Mutating a nanobody against an Actinomycetes YchJ family protein

Target, a YchJ family protein or one domain of it: MSRLSSDRCPCDSGMVFGSCCEPIIRRVKNAPTAQALMRSRYSAFCVGDCEYLLYSWAPETAPDDLELDEDLRWERLEILDTSQGGLWDQFGTVSFVAHYCFVDNSQARGLQREISNFRRYEGRWVYVDGVVS

Starting nanobody: QVQLQESGGGLVQAGGSLRLSCAASGSDLSKNPTTWYRQAPGKQREWVATMMPEGEKLYASSVEGRFTLSRDNAKNTVYLQMNSLKPEDTAVYYCNLLEHFILYWGQGTQVTVSS

Here is the predicted structure of the unmutated complex.
């Protein structure tokens, strides 16, 4: 599923995809912060890029295989808070709400609230695990 | 790995009751949203009810007042009590669990309401 570089970034940063998550997903550059990694992973879930999702997962928690639901459409991301996760940090958390619907019925909606944990792995941020709330 | 199993479906006359169960392994239902959907032949999947991790219960308007969610944390199971059933409630009922952007589905349980 393609998304043009000039489209709005799925992560709702207000930037276009090519200036926000796309370079990170295509591995042209690393996410500078845990929040940037979170946004890039959200965008990867939106476009179905399982290879990037596994790449950005901590090796100790990464699933062996990742299959995404093709009927699931992520519609909106709201970042609620962050703790640490800056340029010089080794750990960070991101609290967020993500909203979804189904492709076959956009009236069937839901949301995910989560506090996600991130850490450095070989110099780059990776997702470790999270607590859904 | 996360696995879900629905049970409790069957054939019932209009006005009757059924209780559906969604039992999970590999994930904690008290920490993730659990949702019931239903799908009748030739129709789109319809949201029925959601149990939020903190216990808030949400219902579609078509079932509110007739269907009730509950959860047994010790059995890692969510229940859907369906009362005052109508023929329009006939469908395969699915539960799902959302964990970190991934939906896990059960195989479904058939509910048939005869007039």
């Amino acid at each position: 599923m393609s998304r043009l570089s000039s489209d709005r970034c799925p992560c709702d940063s207000g930037m276009v995809f090519g200036s926000c998550c796309e370079p990170i997903i295509r591995r042209v550059k690393n996410a500078p912060t845990a929040q940037a990694l979170m946004r890039s992973r959200y965008s990867a879930f939106c476009v179905g890029d399982c290879e990037y999702l596994l790449y950005s997962w901590a090796p100790e928690t990464a699933p062996d295989d990742l299959e995404l639901d093709e009927d699931l459409r992520w519609e909106r991301l709201e970042i609620l808070d962050t703790s640490q996760g800056g340029l010089w940090d080794q750990f960070g958390t991101v609290s967020f709400v993500a909203h979804y619907c189904f492709v076959d019925n956009s009236q069937a909606r839901g949301l995910q609230r989560e506090i996600s944990n991130f850490r450095r792995y070989e110099g780059r941020w990776v997702y470790v695990d999270g607590v859904v709330s | 790995q996360v696995q879900l199993q629905e049970s409790g479906g069957g054939l019932v006359q209009a006005g009757g009751s059924l209780r559906l169960s969604c039992a999970a392994s590999g994930s904690d239902l008290s920490k993730n949203p659990t949702t019931w959907y239903r799908q009748a032949p030739g129709k789109q999947r319809e949201w029925v009810a959601t149990m939020m991790p903190e216990g808030e219960k949400l219902y579609a308007s078509s079932v509110e007042g007739r269907f009730t969610l509950s959860r047994d944390n010790a059995k890692n199971t969510v229940y859907l009590q369906m009362n005052s059933l109508k023929p329009e409630d006939t469908a395969v009922y699915y539960c799902n669990l959302l964990e970190h952007f991934i939906l896990y589905w059960g195989q479904g349980t058939q509910v048939t309401v005869s007039s």

The site combines helical residues (Tyr42, Phe45), strand residues (including Leu72, Trp74, Phe96, Tyr100, Phe102, Gln112 and Val132) and loops carrying Trp57, Pro63, Leu66 and the acidic Glu67, Asp69 and Asp71. Every structure and binding outcome here is computed, not measured. Numbering runs sequentially along each chain, without an antibody scheme. Mutations are always in the binder, and each design is compared with the parent, the best design so far.

1. What does K31N+E56L+F101M do? In the binder, CDR3's Phe101 packs against target Met38, Tyr42, Phe45, Trp74, Phe96 and Ala98, CDR1's Lys31 grazes target Val132, and CDR2's Glu56 has no steady contact. Prediction: The design scores far above the start and becomes the parent. Met101 keeps those partners except Met38, Asn31 meets target Ser133, and Leu56 stays free. The pose shifts, adding hydrogen bonds from binder Asn32 and Tyr37 to target Gln112 and Asp71, respectively. Flexible methionine may suit the aromatic pocket, but no mutation can be credited alone.

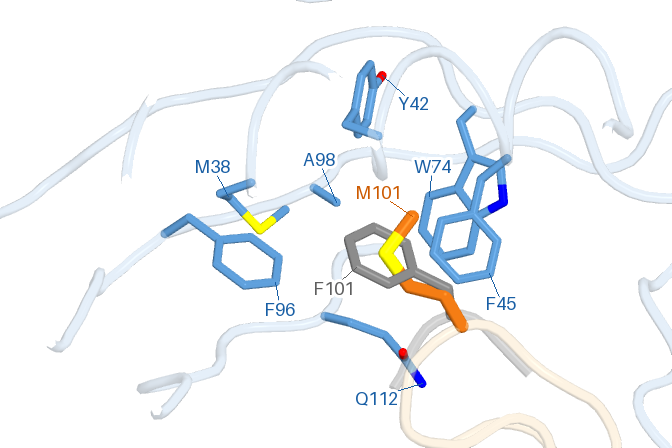
F101M beside target Tyr42, Phe45, Trp74 and Phe96, with the old side chain gray, the new one orange and target residues blue. These views use one predicted model apiece and draw its polar contacts as dashes; the text goes by what most predictions agree on, which may be fewer bonds.

2. How does N31W+L58I+L103Q fare? Binder Asn31 touches target Ser133, CDR2's Leu58 brushes target Asn105 and Ala108, and CDR3's Leu103 lies along target Glu67, Leu68 and Asp69, pairing backbones with Glu67. Prediction: The combination is expected to hurt. Trp31 loses contact, while Ile58 packs more firmly. Gln103 hydrogen-bonds to the target's Asp69 backbone but gives up Glu67, as does binder Trp105, so a looser hold on this loop may be the cost.

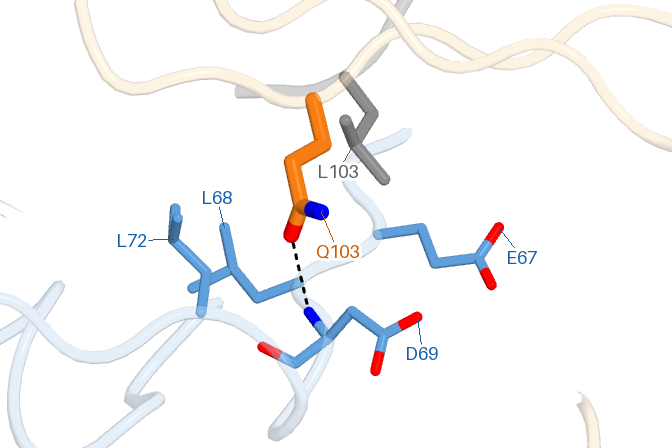
L103Q with target Glu67, Leu68, Asp69 and Leu72.

3. Does M52I matter? This CDR2 methionine rests on target Tyr100 and Phe102. Prediction: The design scores level with the parent, which stays. Ile52 keeps only Phe102, which binder Leu58 now also reaches. This aromatic patch apparently accepts a shorter hydrophobic side chain.

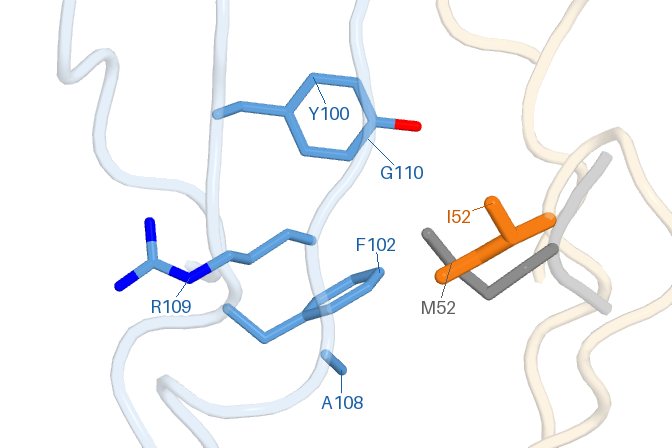
M52I with target Tyr100 and Phe102.

4. What comes of P53N+I102L? CDR2's Pro53 skims target Tyr100, and CDR3's Ile102 nestles among target Phe45, Trp57, Pro63 and Leu66. Prediction: The pair is predicted to impair binding severely. Asn53 reaches target Ser133, but Leu102 loses Trp57 and Pro63, and binder Tyr37 loses its bond to target Asp71. Isoleucine's branching may fit this hollow better, or removing proline may loosen CDR2.

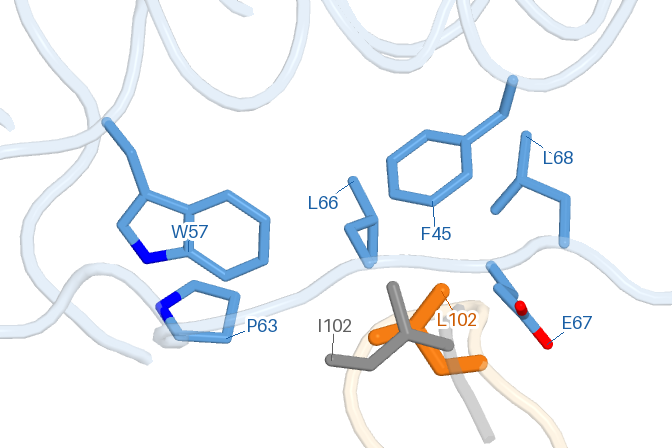
I102L with target Phe45, Trp57, Pro63 and Leu66.

5. What about P53K+L98R+L103F? CDR3's Leu98 packs on target Trp74 and Gln112, bonding to the latter through its backbone. Binder Pro53 skims target Tyr100, and binder Leu103 lines the acidic loop. Prediction: The design is predicted to bind far more weakly. In a shifted pose, Arg98 bonds to the target's Leu111 backbone, Phe103 moves onto target Leu72, Trp74 and Tyr100, and Lys53 grazes target Val131. A charge probably suits leucine's hydrophobic seat poorly, and the backbone pairing with target Glu67 is gone.

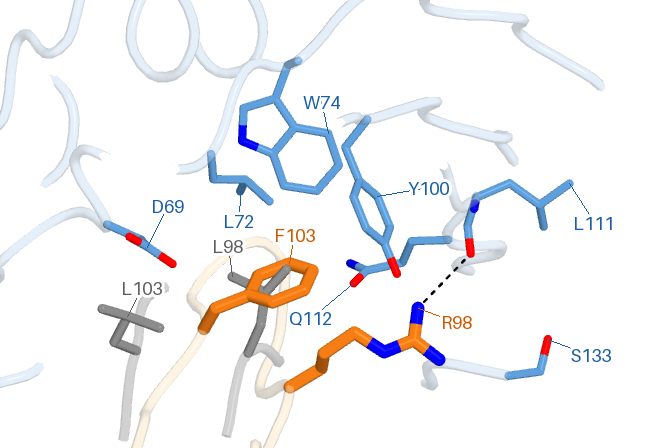
L103F and L98R with target Leu72, Trp74, Tyr100 and Leu111.

6. How does P53I+L98F+L103P compare? The same binder residues change, with their contacts to target Tyr100, to Trp74 and Gln112, and to the acidic loop. Prediction: It scores far below the parent. The pose moves, placing Ile53 on target Ser133, Phe98 on target Leu72, Trp74 and Tyr100, and Pro103 on target Asp69 and Leu72. The backbone bonds at 98 and 103 disappear. Proline has no amide hydrogen to donate, which may contribute at 103.

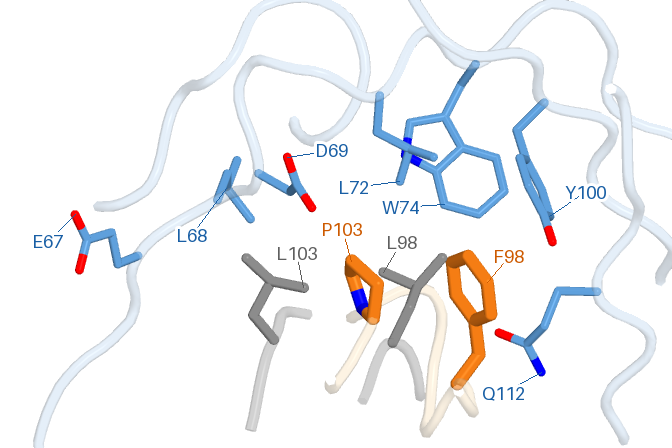
L98F and L103P with target Glu67, Leu72, Trp74 and Tyr100.

7. What follows from L58I+L98Y? Binder Leu58 only brushes target Asn105 and Ala108, while binder Leu98 sits against target Trp74 and Gln112. Prediction: This is expected to hurt greatly. No reliable pose emerges, so new contacts are unknown. Together with the arginine and phenylalanine designs, it hints that position 98 has little room for larger side chains.

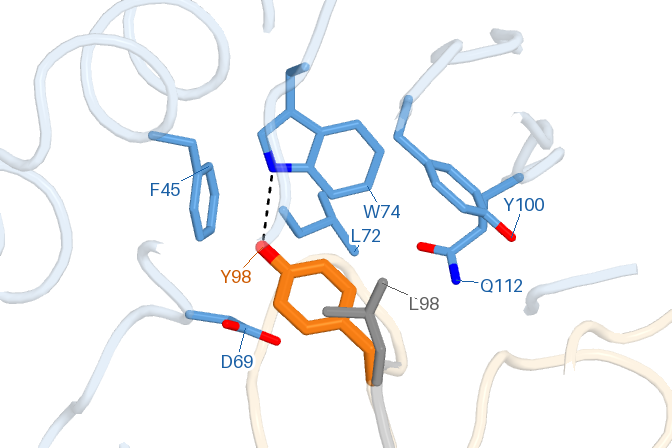
L98Y with target Leu72, Trp74, Tyr100 and Gln112.

8. What is the effect of P53F+M101V+I102M? Binder Pro53 lightly touches target Tyr100, Met101 fills the aromatic pocket, and Ile102 occupies the hollow by target Trp57. Prediction: Binding is predicted to be much weaker, and the complex is too uncertain to read. Valine may be too short for the pocket, though either accompanying mutation could be responsible.

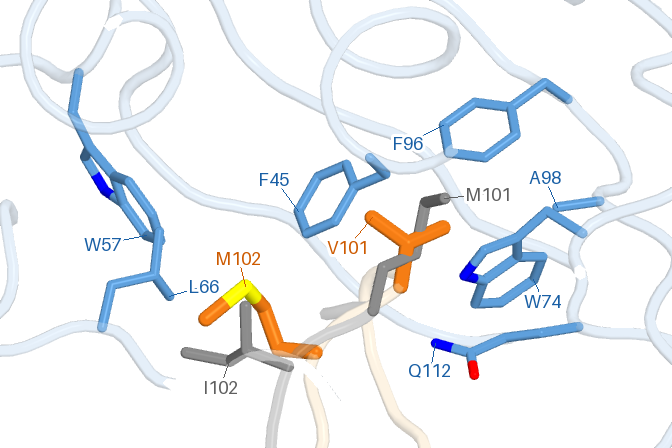
M101V and I102M with target Phe45, Trp57, Trp74 and Phe96.

9. What happens with E99G? This CDR3 glutamate packs against target Val132. Prediction: The mutation is predicted to improve binding, and the design becomes the parent. Gly99 hardly touches the target, but binder His100 gains hydrogen bonds to target Gln112 and the Gly130 backbone, and binder Leu98 reaches target Leu72. Removing a charged side chain and freeing the backbone probably lets the neighbors settle.

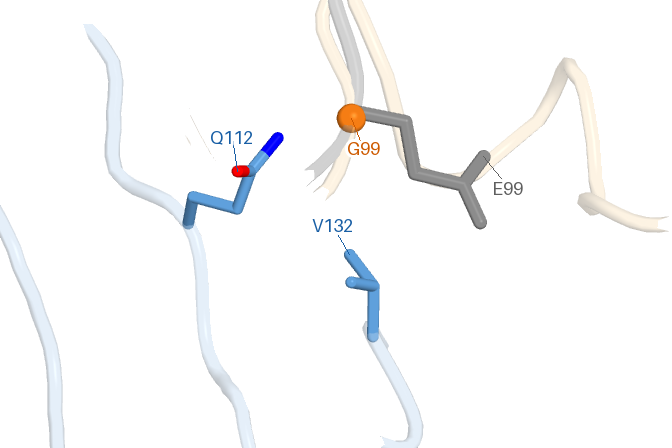
E99G with target Gln112 and Val132.

10. Where does N31E+M52F+P53G land? Binder Asn31 contacts target Ser133, Met52 covers target Tyr100 and Phe102, and Pro53 grazes Tyr100. Prediction: It scores well below the parent, a large drop. Glu31 keeps Ser133, Phe52 keeps only Phe102, and Gly53 has no lasting contact. These modest changes explain little, although glycine may leave CDR2 too flexible.

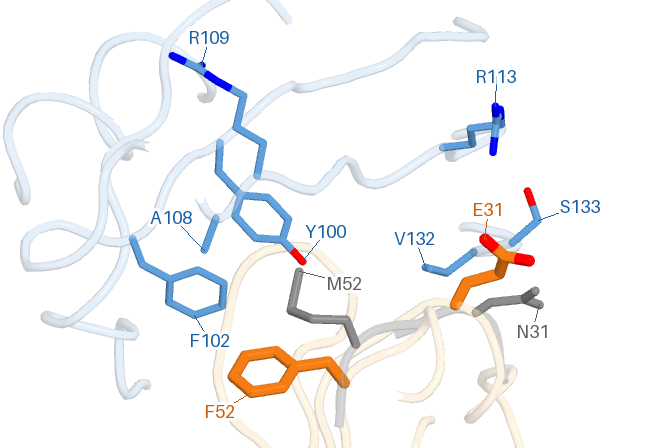
M52F and N31E with target Tyr100, Phe102, Val132 and Ser133.

11. What does L29V+N32S bring? In CDR1, Leu29 makes no steady contact and Asn32 hydrogen-bonds to target Gln112. Prediction: The pair is expected to help and is carried into a new parent. Val29 remains free, Ser32 keeps the bond, and binder Asn31 adds one to the target's Val132 backbone. Smaller residues may seat CDR1 better, although binder His100 and Met101 lose their backbone bonds to Gln112.

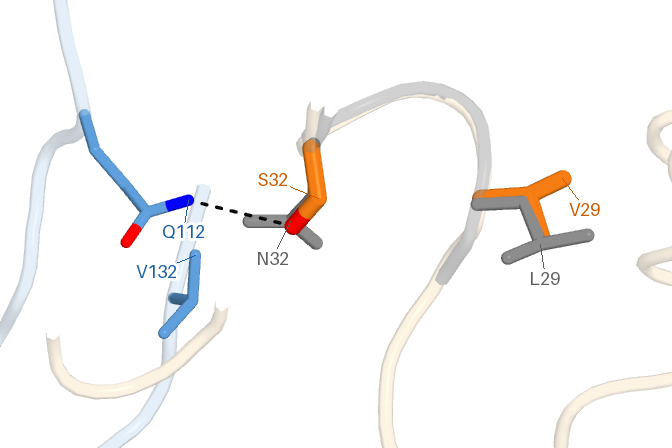
N32S and L29V with target Gln112 and Val132.

12. How does S27T+L98P+G99A turn out? CDR1's Ser27 brushes target Val132, binder Leu98 packs on target Trp74, and binder Gly99 grazes target Gln112 and Val132. Prediction: The set is predicted to impair binding. Thr27 loses contact, Ala99 still grazes Gln112, and Pro98 trades Trp74 for target Leu72 while keeping its backbone bond to Gln112. Binder His100 swaps target Gly130 for Glu114 and Tyr127, and Met101 loses target Phe96. A stiffer CDR3 may fit less well.

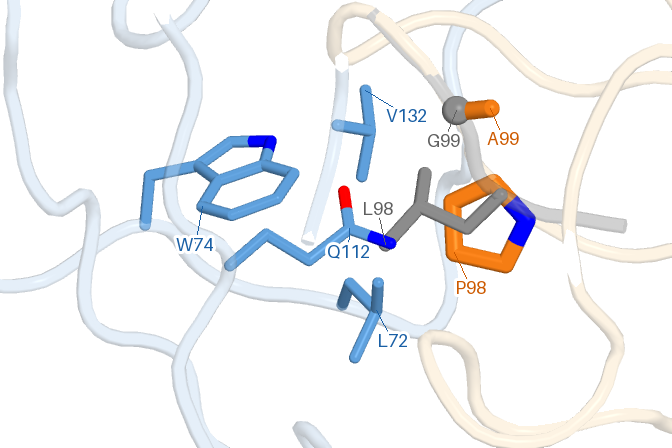
L98P and G99A with target Leu72, Trp74, Gln112 and Val132.

13. What does M101K change? Binder Met101 is surrounded by target Tyr42, Phe45, Trp74 and Phe96. Prediction: The design is predicted to bind far more weakly. Lys101 forms a salt bridge with target Glu114 but retains only Phe45 of those aromatics, and binder His100 loses its bond to target Gly130. The ion pair apparently cannot replace the hydrophobic packing.

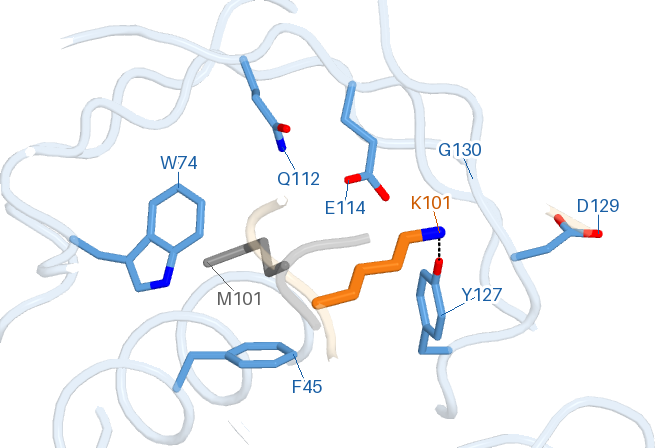
M101K with target Phe45, Trp74 and Glu114.

14. What about P33T+I102P+L103A? CDR1's Pro33 lies on target Tyr100 and Phe102, binder Ile102 fills the Trp57 hollow, and binder Leu103 follows the acidic loop. Prediction: The design scores far below the parent and yields no trustworthy pose. Trimming two hydrophobic CDR3 side chains while constraining the backbone is a plausible cause, but P33T may contribute.

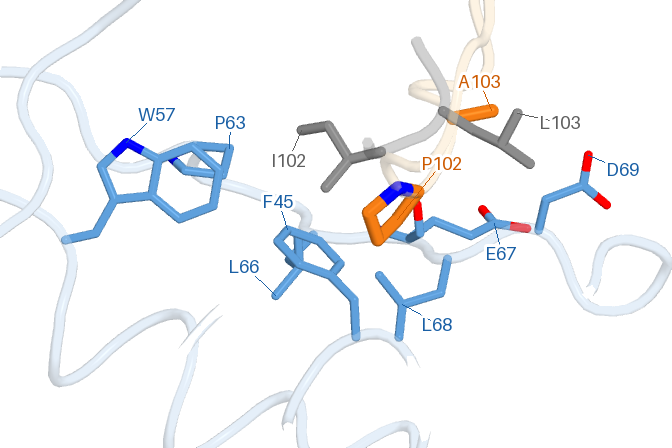
I102P and L103A, overlaid on the parent's pose, with target Phe45, Trp57, Leu66 and Glu67.

15. How does N31A+P33L+M52L perform? Binder Asn31 bonds to the target's Val132 backbone, while Pro33 and Met52 share target Tyr100 and Phe102, with Met52 also touching Ala108. Prediction: Little change is expected, and the parent stays. Ala31 packs on target Val132 and Ser133 without the bond, Leu33 adds target Leu72, and Leu52 keeps only Phe102. Binder Ser32 loses its bond to target Gln112 as His100 and Met101 regain theirs, so gains and losses may cancel.

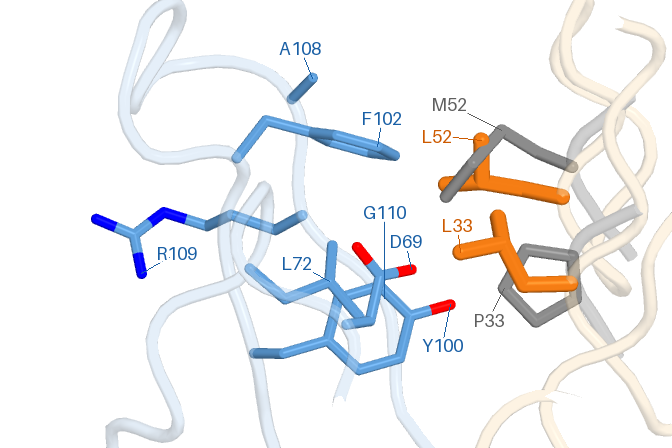
M52L and P33L with target Leu72, Tyr100 and Phe102.

16. What results from H100D+I102L+L103R? CDR3's His100 bonds to the target's Gly130 backbone and touches Val132, Ile102 sits in the Trp57 hollow, and Leu103 pairs backbones with target Glu67. Prediction: These mutations are expected to hurt. Asp100 makes only glancing contacts, including with the like-charged target Glu114, and Leu102 loses target Pro63. Arg103 gains a salt bridge to target Asp69, but both it and binder Trp105 release Glu67, which probably outweighs the gain.

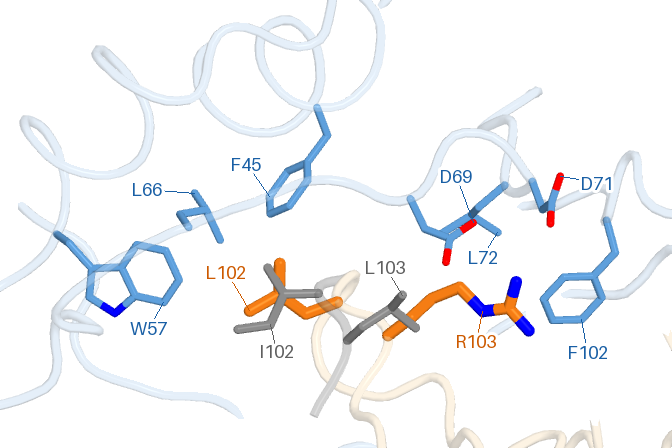
I102L and L103R with target Phe45, Trp57, Leu66 and Asp69.

The best design is design 11, which carries L29V+K31N+N32S+E56L+E99G+F101M and scores far above the start, with a confidently predicted interface.

Final nanobody: QVQLQESGGGLVQAGGSLRLSCAASGSDVSNSPTTWYRQAPGKQREWVATMMPEGLKLYASSVEGRFTLSRDNAKNTVYLQMNSLKPEDTAVYYCNLLGHMILYWGQGTQVTVSS

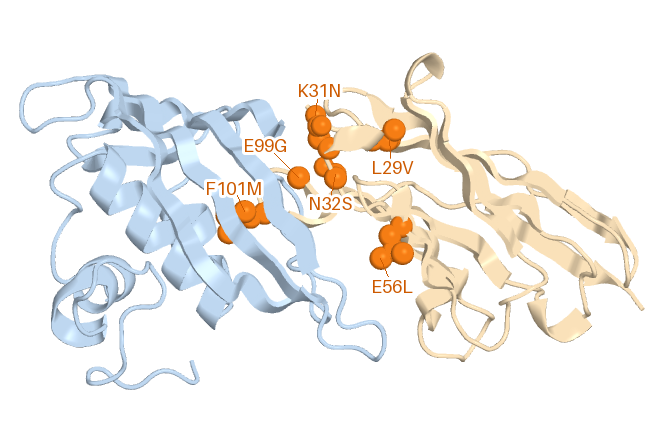
The final complex, target pale blue and binder pale orange, with side chains that differ from the start as orange spheres.

The predictions favor a hydrophobic CDR3: Met101 in the target's Tyr42, Phe45, Trp74 and Phe96 pocket, Ile102 by target Trp57 and Pro63, Leu98 on target Trp74, and Leu103 pairing backbones with target Glu67. Between them, they favor glycine over glutamate at binder 99, with His100 bonding to target Gly130. Small polar residues at binder 31 and 32 suit target Val132 and Gln112, while the target's Tyr100 and Phe102 patch accepts several aliphatic side chains at binder 33 and 52. Framework Tyr37, Arg45 and Trp105 hold the target's acidic loop.

The predictions argue most directly against lysine at binder 101. They also disfavor large residues at 98 and replacing Pro53, Ile102 or Leu103, though those mutations appear only in combinations. New salt bridges that come at the expense of packing or backbone bonds are not expected to help.